Student: The target is the RNA polymerase sigma factor 70 region 4 type 2 domain-containing protein: MGQVDGHGDDRHDDRHSNDRRARFERAAPGLVEPLRRFLARRTDPATAEDVLAETLLVCWRRLEDLPAEPLPYAYGVARHCLANAQRSARRQERLAAKIAAVDPPRATVPGPGEGADDLLTEALGRLRPDDAELLRLWAWEQLGPSEIATVMDITSNAASIRLHRARQQLKEALRKVSGPAGHEESREGRTS

The starting nanobody, numbered sequentially like the target, is: EVKLVESGGGLVQPGGSLRLSCAASGGDNTINVMGWYRQTPGKQRDLVADIFFKDLKRYGDSVKGRFTISRDNTKNTVYLQMNSLKPEDTAVYYCAREVLRGPGGPPPSIIYWGQGTQVTVSS

Predicted starting complex, target first:
């Protein structure tokens, strides 16, 4: 309960940092597992752990300013950190592609998949990236429009409209990827 | 390469108002905190206000209730509305963009600074 002693140092006092760490470690369990699941659904395990750490660092820096229910903001942070990591990986892939013309990397075999997951992945791929993300936030993180709005930094009204539209688009895309082979599609059956 | 361009400083009488703006250009769209620090001769730069996302705002104690920070993400621009200005607000105001380092780094972040704009409050 005592006051914190501020002596005009550069704000890197080990005692201050340890107190903030203890508070964050007490609060972090409510963020860590949801963030880990969020990232596991969106990227490979190594990238997920890197982005998780970066996301928690951002939350640490803003600990006193986060709202009482910080999870939608934490998802928003993770979304940005993931995008940054993916841009960095694409730059590294371009360099590696030049190098790999000499020494190709080994391919990795994906783990066993589920057939429904493949169809869903293909259907989501037919949508704009942000629309697919709205659907993931709604379906997997179980967020409502206002929380999605926070994650995506848009208005709640825009989130509601886009979510409704994205759900219809996914329904149509799923019909196309699971439709009969060699059958011409009718557009009259896709609306509703 | 990030560039920060401040505008809006100047001379104003006590009780007056000024609006500072800072436009960021260059670099990737990374997670960041944008805001304003101020410095008087012989002192360290002090936080005036910063904003994380569009609505997580922080203010220095001496400016709460008088200054308002806002952000236009479509233009990557931050504004500081400064009302009820006092002579004690006289300083060079720096726009700052704090970019958090990647995983495993120490808590300190990288801060990019503008060149500063003078605000002078005198009768």
């Amino acid at each position: 309960m005592g006051q914190v002693d501020g002596h005009g140092d550069d704000r890197h006092d080990d005692r201050h940092s340890n107190d903030r760490r203890a508070r964050f470690e007490r609060a972090a369990p409510g963020l860590v597992e949801p963030l880990r699941r969020f990232l596991a659904r969106r990227t490979d395990p190594a990238t997920a752990e890197d982005v998780l750490a970066e996301t928690l660092l951002v939350c640490w820096r803003r600990l006193e300013d986060l709202p009482a229910e910080p999870l939608p903001y934490a998802y928003g942070v993770a979304r940005h950190c993931l995008a940054n990591a993916q841009r960095s990986a694409r730059r590294q892939e371009r360099l590696a592609a030049k190098i790999a013309a000499v020494d190709p990397p080994r391919a990795t075999v994906p783990g066993p998949g589920e057939g429904a997951d493949d169809l869903l992945t293909e259907a989501l791929g037919r949508l704009r990236p942000d629309d697919a993300e709205l659907l993931r936030l709604w379906a997997w993180e179980q967020l409502g429009p206002s929380e999605i709005a926070t994650v995506m930094d848009i208005t709640s009204n825009a989130a509601s409209i886009r979510l409704h539209r994205a759900r219809q688009q996914l329904k149509e895309a799923l019909r196309k990827v699971s439709g009969p082979a060699g059958h011409e599609e009718s557009r009259e059956g896709r609306t509703s | 390469e990030v560039k920060l361009v401040e505008s809006g400083g100047g001379l104003v009488q006590p009780g007056g108002s000024l609006r500072l703006s800072c436009a960021a250009s260059g670099g990737d769209n990374t997670i960041n905190v944008m805001g304003w620090y101020r410095q008087t001769p012989g002192k360290q730069r002090d936080l005036v206000a910063d904003i994380f996302f569009k609505d997580l705002k922080r203010y220095g104690d001496s400016v709460k209730g008088r200054f308002t920070i806002s952000r236009d993400n479509t233009k990557n621009t931050v504004y500081l509305q400064m009302n009820s200005l006092k002579p004690e607000d006289t300083a060079v105001y720096y726009c700052a963009r704090e970019v958090l380092r990647g995983p495993g780094g120490p808590p300190p972040s990288i801060i990019y600074w503008g060149q500063g704009t003078q605000v002078t409050v005198s009768s």

Tutor: All structures and binding effects here are predictions, not measurements.

Student: What does changing the binder's Phe53 to Met in CDR2 do?

Tutor: It is predicted to be damaging. Phe53 rests against the target's Tyr73 and Gly76, and with Met no reliable binding pose emerges. A flexible chain may be a poor substitute for a flat ring there.

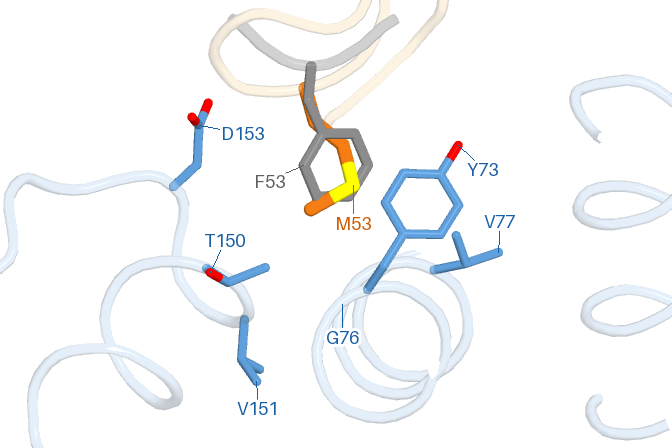
Phe53 to Met, with the old side chain gray, the new one orange, and target residues, including Tyr73 and Gly76, blue. In every panel, a dashed line is a polar contact in that particular model; some don't hold up in repeat predictions, and the text doesn't count them.

Student: How about Arg58 to Gln in CDR2, with Arg101 to Gln and Pro108 to Ala in CDR3?

Tutor: This mutant underperforms in silico and cannot be placed confidently. In the baseline, Arg58 forms a salt bridge with target Asp65, Arg101 grazes target Glu54, and Pro108 has no lasting contact. Losing the bridge is a plausible cause, though nothing isolates it.

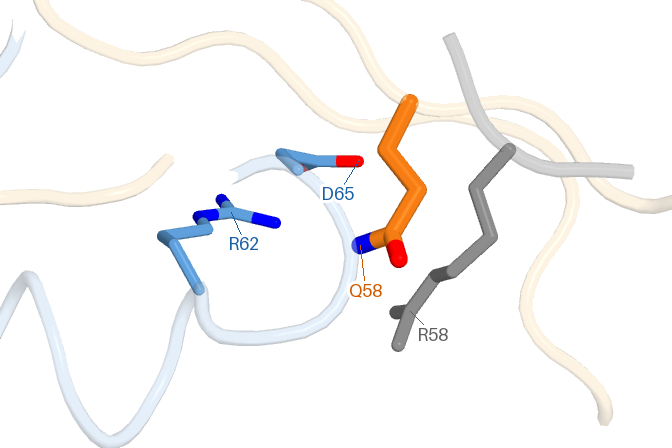
Arg58 to Gln beside target Arg62 and Asp65.

Student: And Leu100 to Gln, Pro103 to His and Pro106 to Ile, all in CDR3?

Tutor: Together they are expected to reduce affinity. Leu100 lies against target Val58, Pro103 against target Asp50 and Glu54, and Pro106 brushes target Leu57. The mutant's pose is uncertain, perhaps because it gives up both a nonpolar contact and two loop-stiffening prolines.

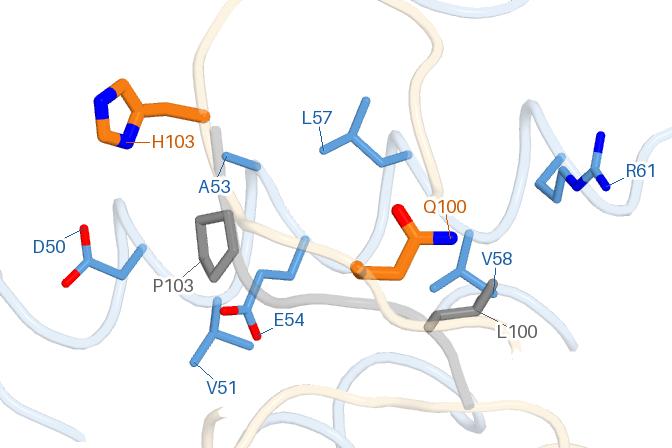
Pro103 to His and Leu100 to Gln near target Asp50, Glu54 and Val58.

Student: What about Arg58 to Tyr alone?

Tutor: The modelled interface deteriorates, leaving no dependable pose. Tyr removes a positive charge close to target Arg62, but also the salt bridge to Asp65. That suggests the attraction outweighs the repulsion.

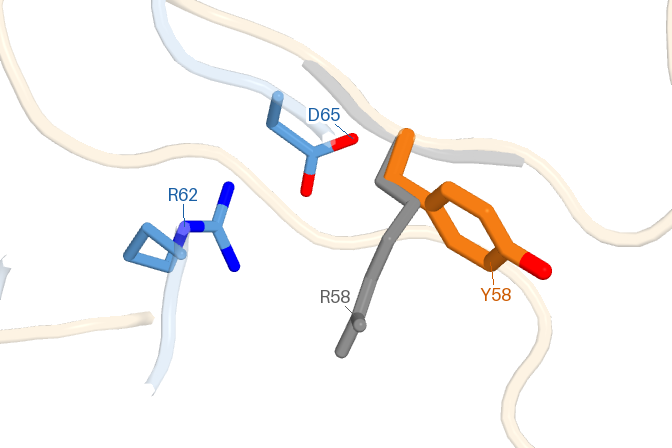
Arg58 to Tyr, overlaid on the baseline pose, with target Arg62 and Asp65.

Student: And Phe52 to Ala in CDR2?

Tutor: This is expected to be a weaker binder. Phe52 presses against target Arg62, and aromatic rings pair well with arginine's flat, charged end. Alanine probably cannot cover that surface, and the docking becomes uncertain.

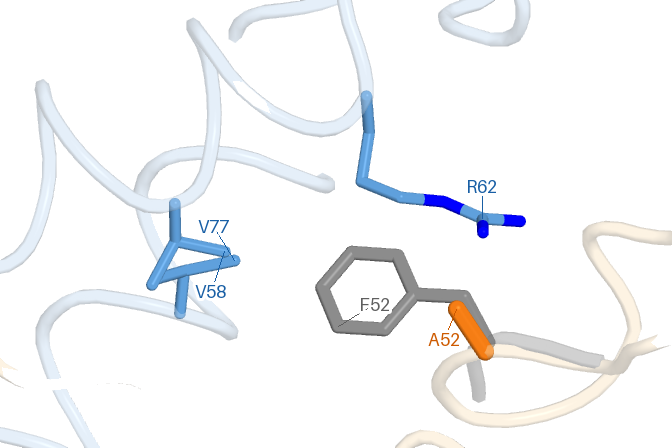
Phe52 to Ala, overlaid on the baseline pose, with target Val58, Arg62 and Val77.

Student: What happens with Leu56 to Ile in CDR2?

Tutor: It is predicted to be tolerated, with no real gain, so the baseline stays. Ile keeps leucine's contact with target Tyr73 and adds Asp65, while the binder's framework Asn73 loses its hydrogen bond to target Asp153. A similar nonpolar side chain seems to serve equally well.

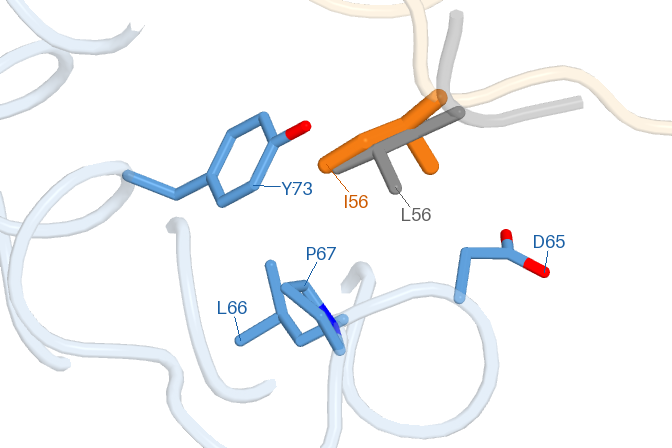
Leu56 to Ile among target Asp65, Pro67 and Tyr73.

Student: Suppose Phe53 to His, Asp55 to Tyr and Leu56 to His come together?

Tutor: The combination is predicted to be damaging. All three original residues meet target Tyr73, Asp55 through a hydrogen bond and the others through packing. The mutant has no convincing pose, and the blame cannot be divided.

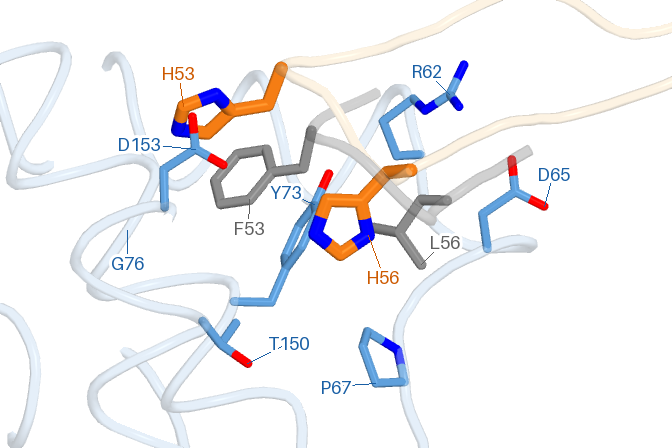
Leu56 to His and Phe53 to His around target Pro67, Tyr73 and Gly76.

Student: And just Asp55 to Asn?

Tutor: That is expected to reduce affinity. Asn has nearly the same shape, yet the complex is no longer placed reliably. The charged carboxylate may accept the hydrogen bond from target Tyr73 better than a neutral amide does.

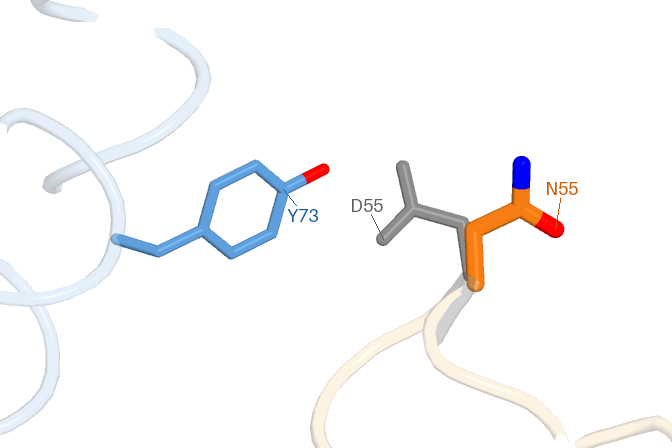
Asp55 to Asn, overlaid on the baseline pose, with target Tyr73.

Student: What of Val33 to Ile in CDR1, with Leu56 to Trp and Pro103 to Arg?

Tutor: In silico, it underperforms. Val33 sits against target Arg62, Leu56 against target Tyr73, and Pro103 against target Asp50 and Glu54. Each replacement is larger, so crowding is possible, but there is no trustworthy pose to show it.

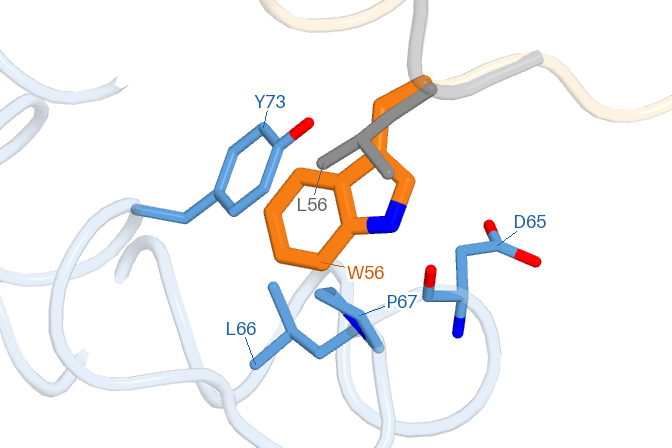
Leu56 to Trp, overlaid on the baseline pose, with target Asp65, Pro67 and Tyr73.

Student: How does Thr30 to Gln in CDR1 fare?

Tutor: The modelled interface improves, and this becomes the baseline. Thr only skims target Asn84 and Arg87; Gln also skims His80. Elsewhere, binder Lys54 and Gly102 gain backbone hydrogen bonds to target Asp153 and Glu54, respectively. Binder Asn73 and Ser109 lose their hydrogen bonds, and Pro103 leaves target Asp50. Glutamine's own light contacts hardly explain the gain.

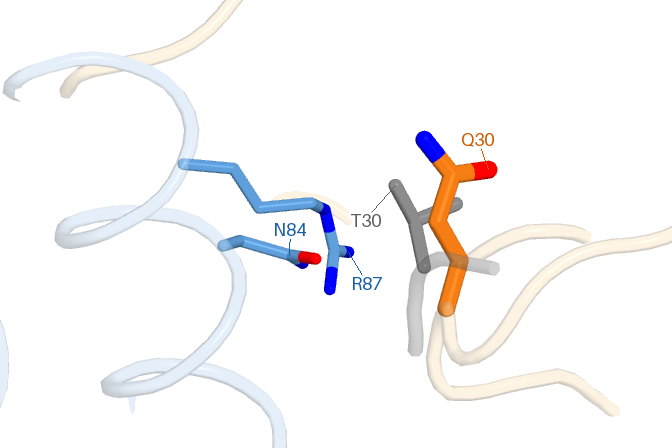
Thr30 to Gln near target Asn84 and Arg87.

Student: What about Leu100 to Phe, Gly102 to Met and Pro103 to Tyr?

Tutor: This is expected to be a much weaker binder. In the new baseline, Leu100 contacts target Val58 and Arg62, while Gly102 and Pro103 meet target Glu54, with the proline also on Leu57. Three bulkier residues may disrupt that fit, and no clear pose remains.

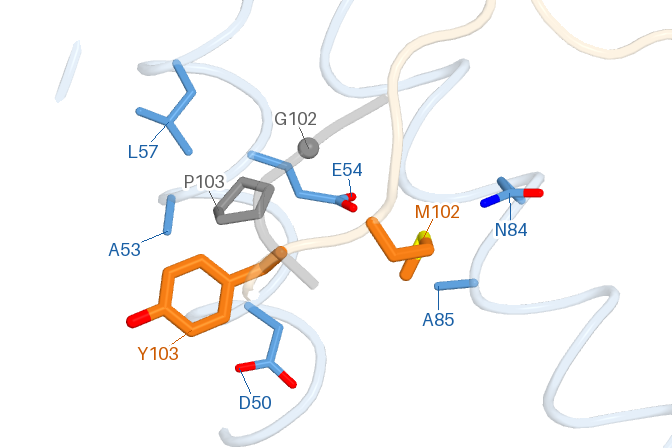
Pro103 to Tyr and Gly102 to Met near target Glu54, Leu57 and Asn84.

Student: And Leu56 to Phe, Lys57 to Tyr and Gly102 to Leu?

Tutor: The modelled interface deteriorates sharply, with no settled pose. Leu56 nestles against target Asp65 and Tyr73, Lys57 just reaches that aspartate, and Gly102 bonds to target Glu54. With two loops altered, either could be responsible.

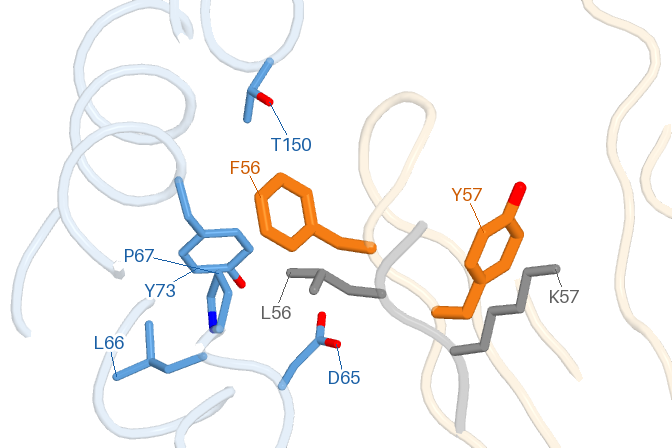
Leu56 to Phe and Lys57 to Tyr near target Asp65, Pro67 and Tyr73.

Student: What does Ile31 to Ser in CDR1 do?

Tutor: It is predicted to be severely damaging. Ile31 leans on target His80, and small, polar serine probably cannot replace that packing. The nanobody's placement becomes unreliable.

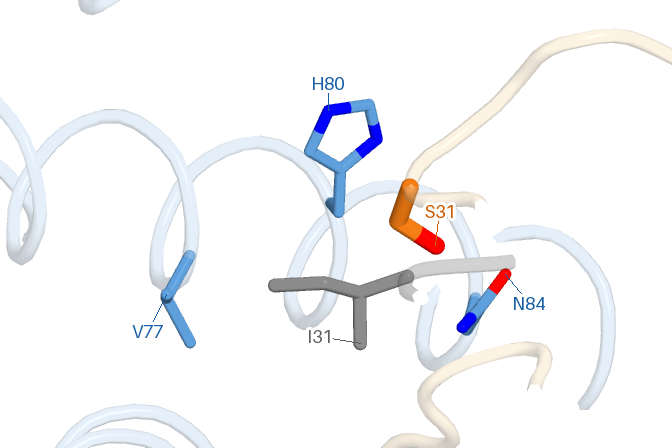
Ile31 to Ser beside target Val77, His80 and Asn84.

Student: And Gly102 to His by itself?

Tutor: It underperforms badly in silico, without a credible pose. Glycine's backbone hydrogen bond to target Glu54 may depend on a loop shape or close approach that a side chain hinders.

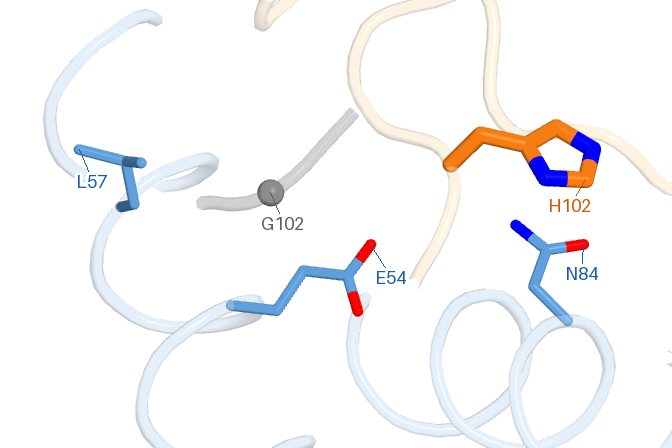
Gly102 to His, overlaid on the baseline pose, with target Glu54, Leu57 and Asn84.

Student: How about Gly102 to Arg?

Tutor: That is expected to reduce affinity greatly. Arg could in principle pair with target Glu54, but no firm pose supports this. In this loop, a complementary charge apparently cannot make up for losing glycine.

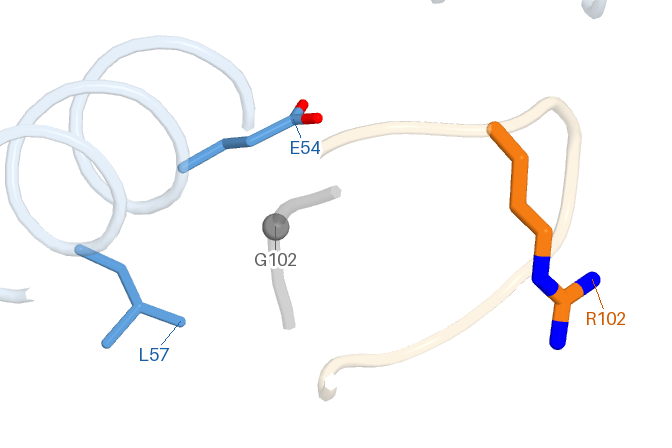
Gly102 to Arg, overlaid on the baseline pose, with target Glu54 and Leu57.

Student: And Leu100 to Asn?

Tutor: A far weaker binder is expected. Leu100 covers target Val58 and Arg62, whereas the mutant's position is unresolved. A shorter, polar side chain probably suits valine's greasy surface poorly.

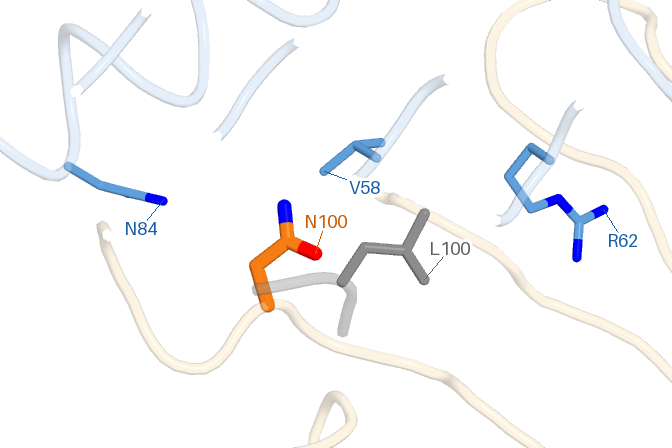
Leu100 to Asn, overlaid on the baseline pose, with target Val58 and Arg62.

Student: What happens with Ile31 to Leu?

Tutor: It is predicted to be advantageous and joins Gln30 in the baseline. Leu keeps the contact with target His80 and adds Val77, although binder Pro103 stops packing against target Glu54. Given the serine result, this site seems to want nonpolar bulk, with leucine's branching fitting better.

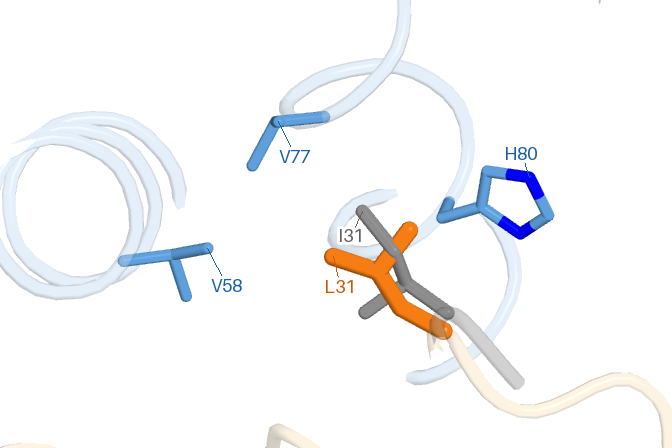
Ile31 to Leu beside target Val58, Val77 and His80.

Student: And Arg101 to Leu, Gly102 to Arg and Pro107 to Ile?

Tutor: This mutant outperforms in silico and becomes the baseline. The pose shifts. Where Arg101 only grazed target Glu54, Leu101 lies against target His80 and Cys81. Residue 102 moves its backbone hydrogen bond from target Glu54 to Asn84, and residue 107 keeps its own to target Arg61. Binder Glu98 gains a salt bridge to target Arg62, while Phe52 and Leu100 gain packing against target Asp65 and Val58, respectively.

Gly102 to Arg alone is predicted to be very damaging, so its new neighbours may let the loop settle differently. No single change can take the credit.

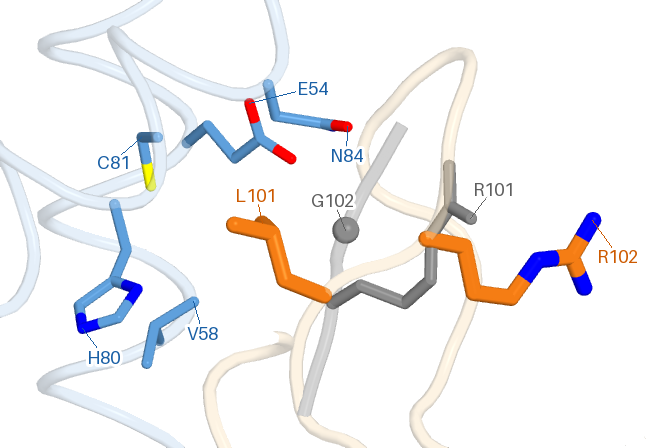
Arg101 to Leu and Gly102 to Arg near target Glu54, His80, Cys81 and Asn84.

Student: Which design is best overall?

Tutor: The one carrying Thr30 to Gln, Ile31 to Leu, Arg101 to Leu, Gly102 to Arg and Pro107 to Ile. It is expected to be a much stronger binder than the start, though confidence in its interface is moderate. Its sequence is: EVKLVESGGGLVQPGGSLRLSCAASGGDNQLNVMGWYRQTPGKQRDLVADIFFKDLKRYGDSVKGRFTISRDNTKNTVYLQMNSLKPEDTAVYYCAREVLLRPGGPIPSIIYWGQGTQVTVSS

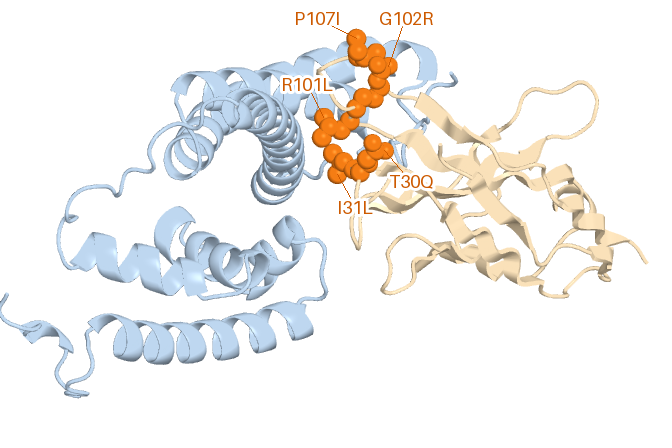
The whole final complex, with the target pale blue, the binder pale orange and side chains differing from the start as orange spheres.

Student: What does this target want from a binder?

Tutor: The predictions favor nonpolar side chains against its helices: Leu31 on target Val77 and His80, Leu100 on target Val58 and Arg62, and, within the combined CDR3 change, Leu101 on target His80 and Cys81. In CDR2 they favor aromatic Phe52 on target Arg62, and Phe53 plus Leu or Ile at 56 around target Tyr73.

Charged residues complete the modelled interface. Binder Asp55 hydrogen-bonds to target Tyr73, and Arg58 pairs with target Glu64 and Asp65. Binder Asp50 and Glu98 pair with target Arg62, and framework Arg71 and Lys75 with target Asp153, though no mutant tests those four.

The predictions argue against small polar residues at 31 or 100, removing the rings at 52 or 53, and neutralizing 55 or 58. They also disfavor enlarging Gly102 on its own, accepting Arg there only alongside other changes.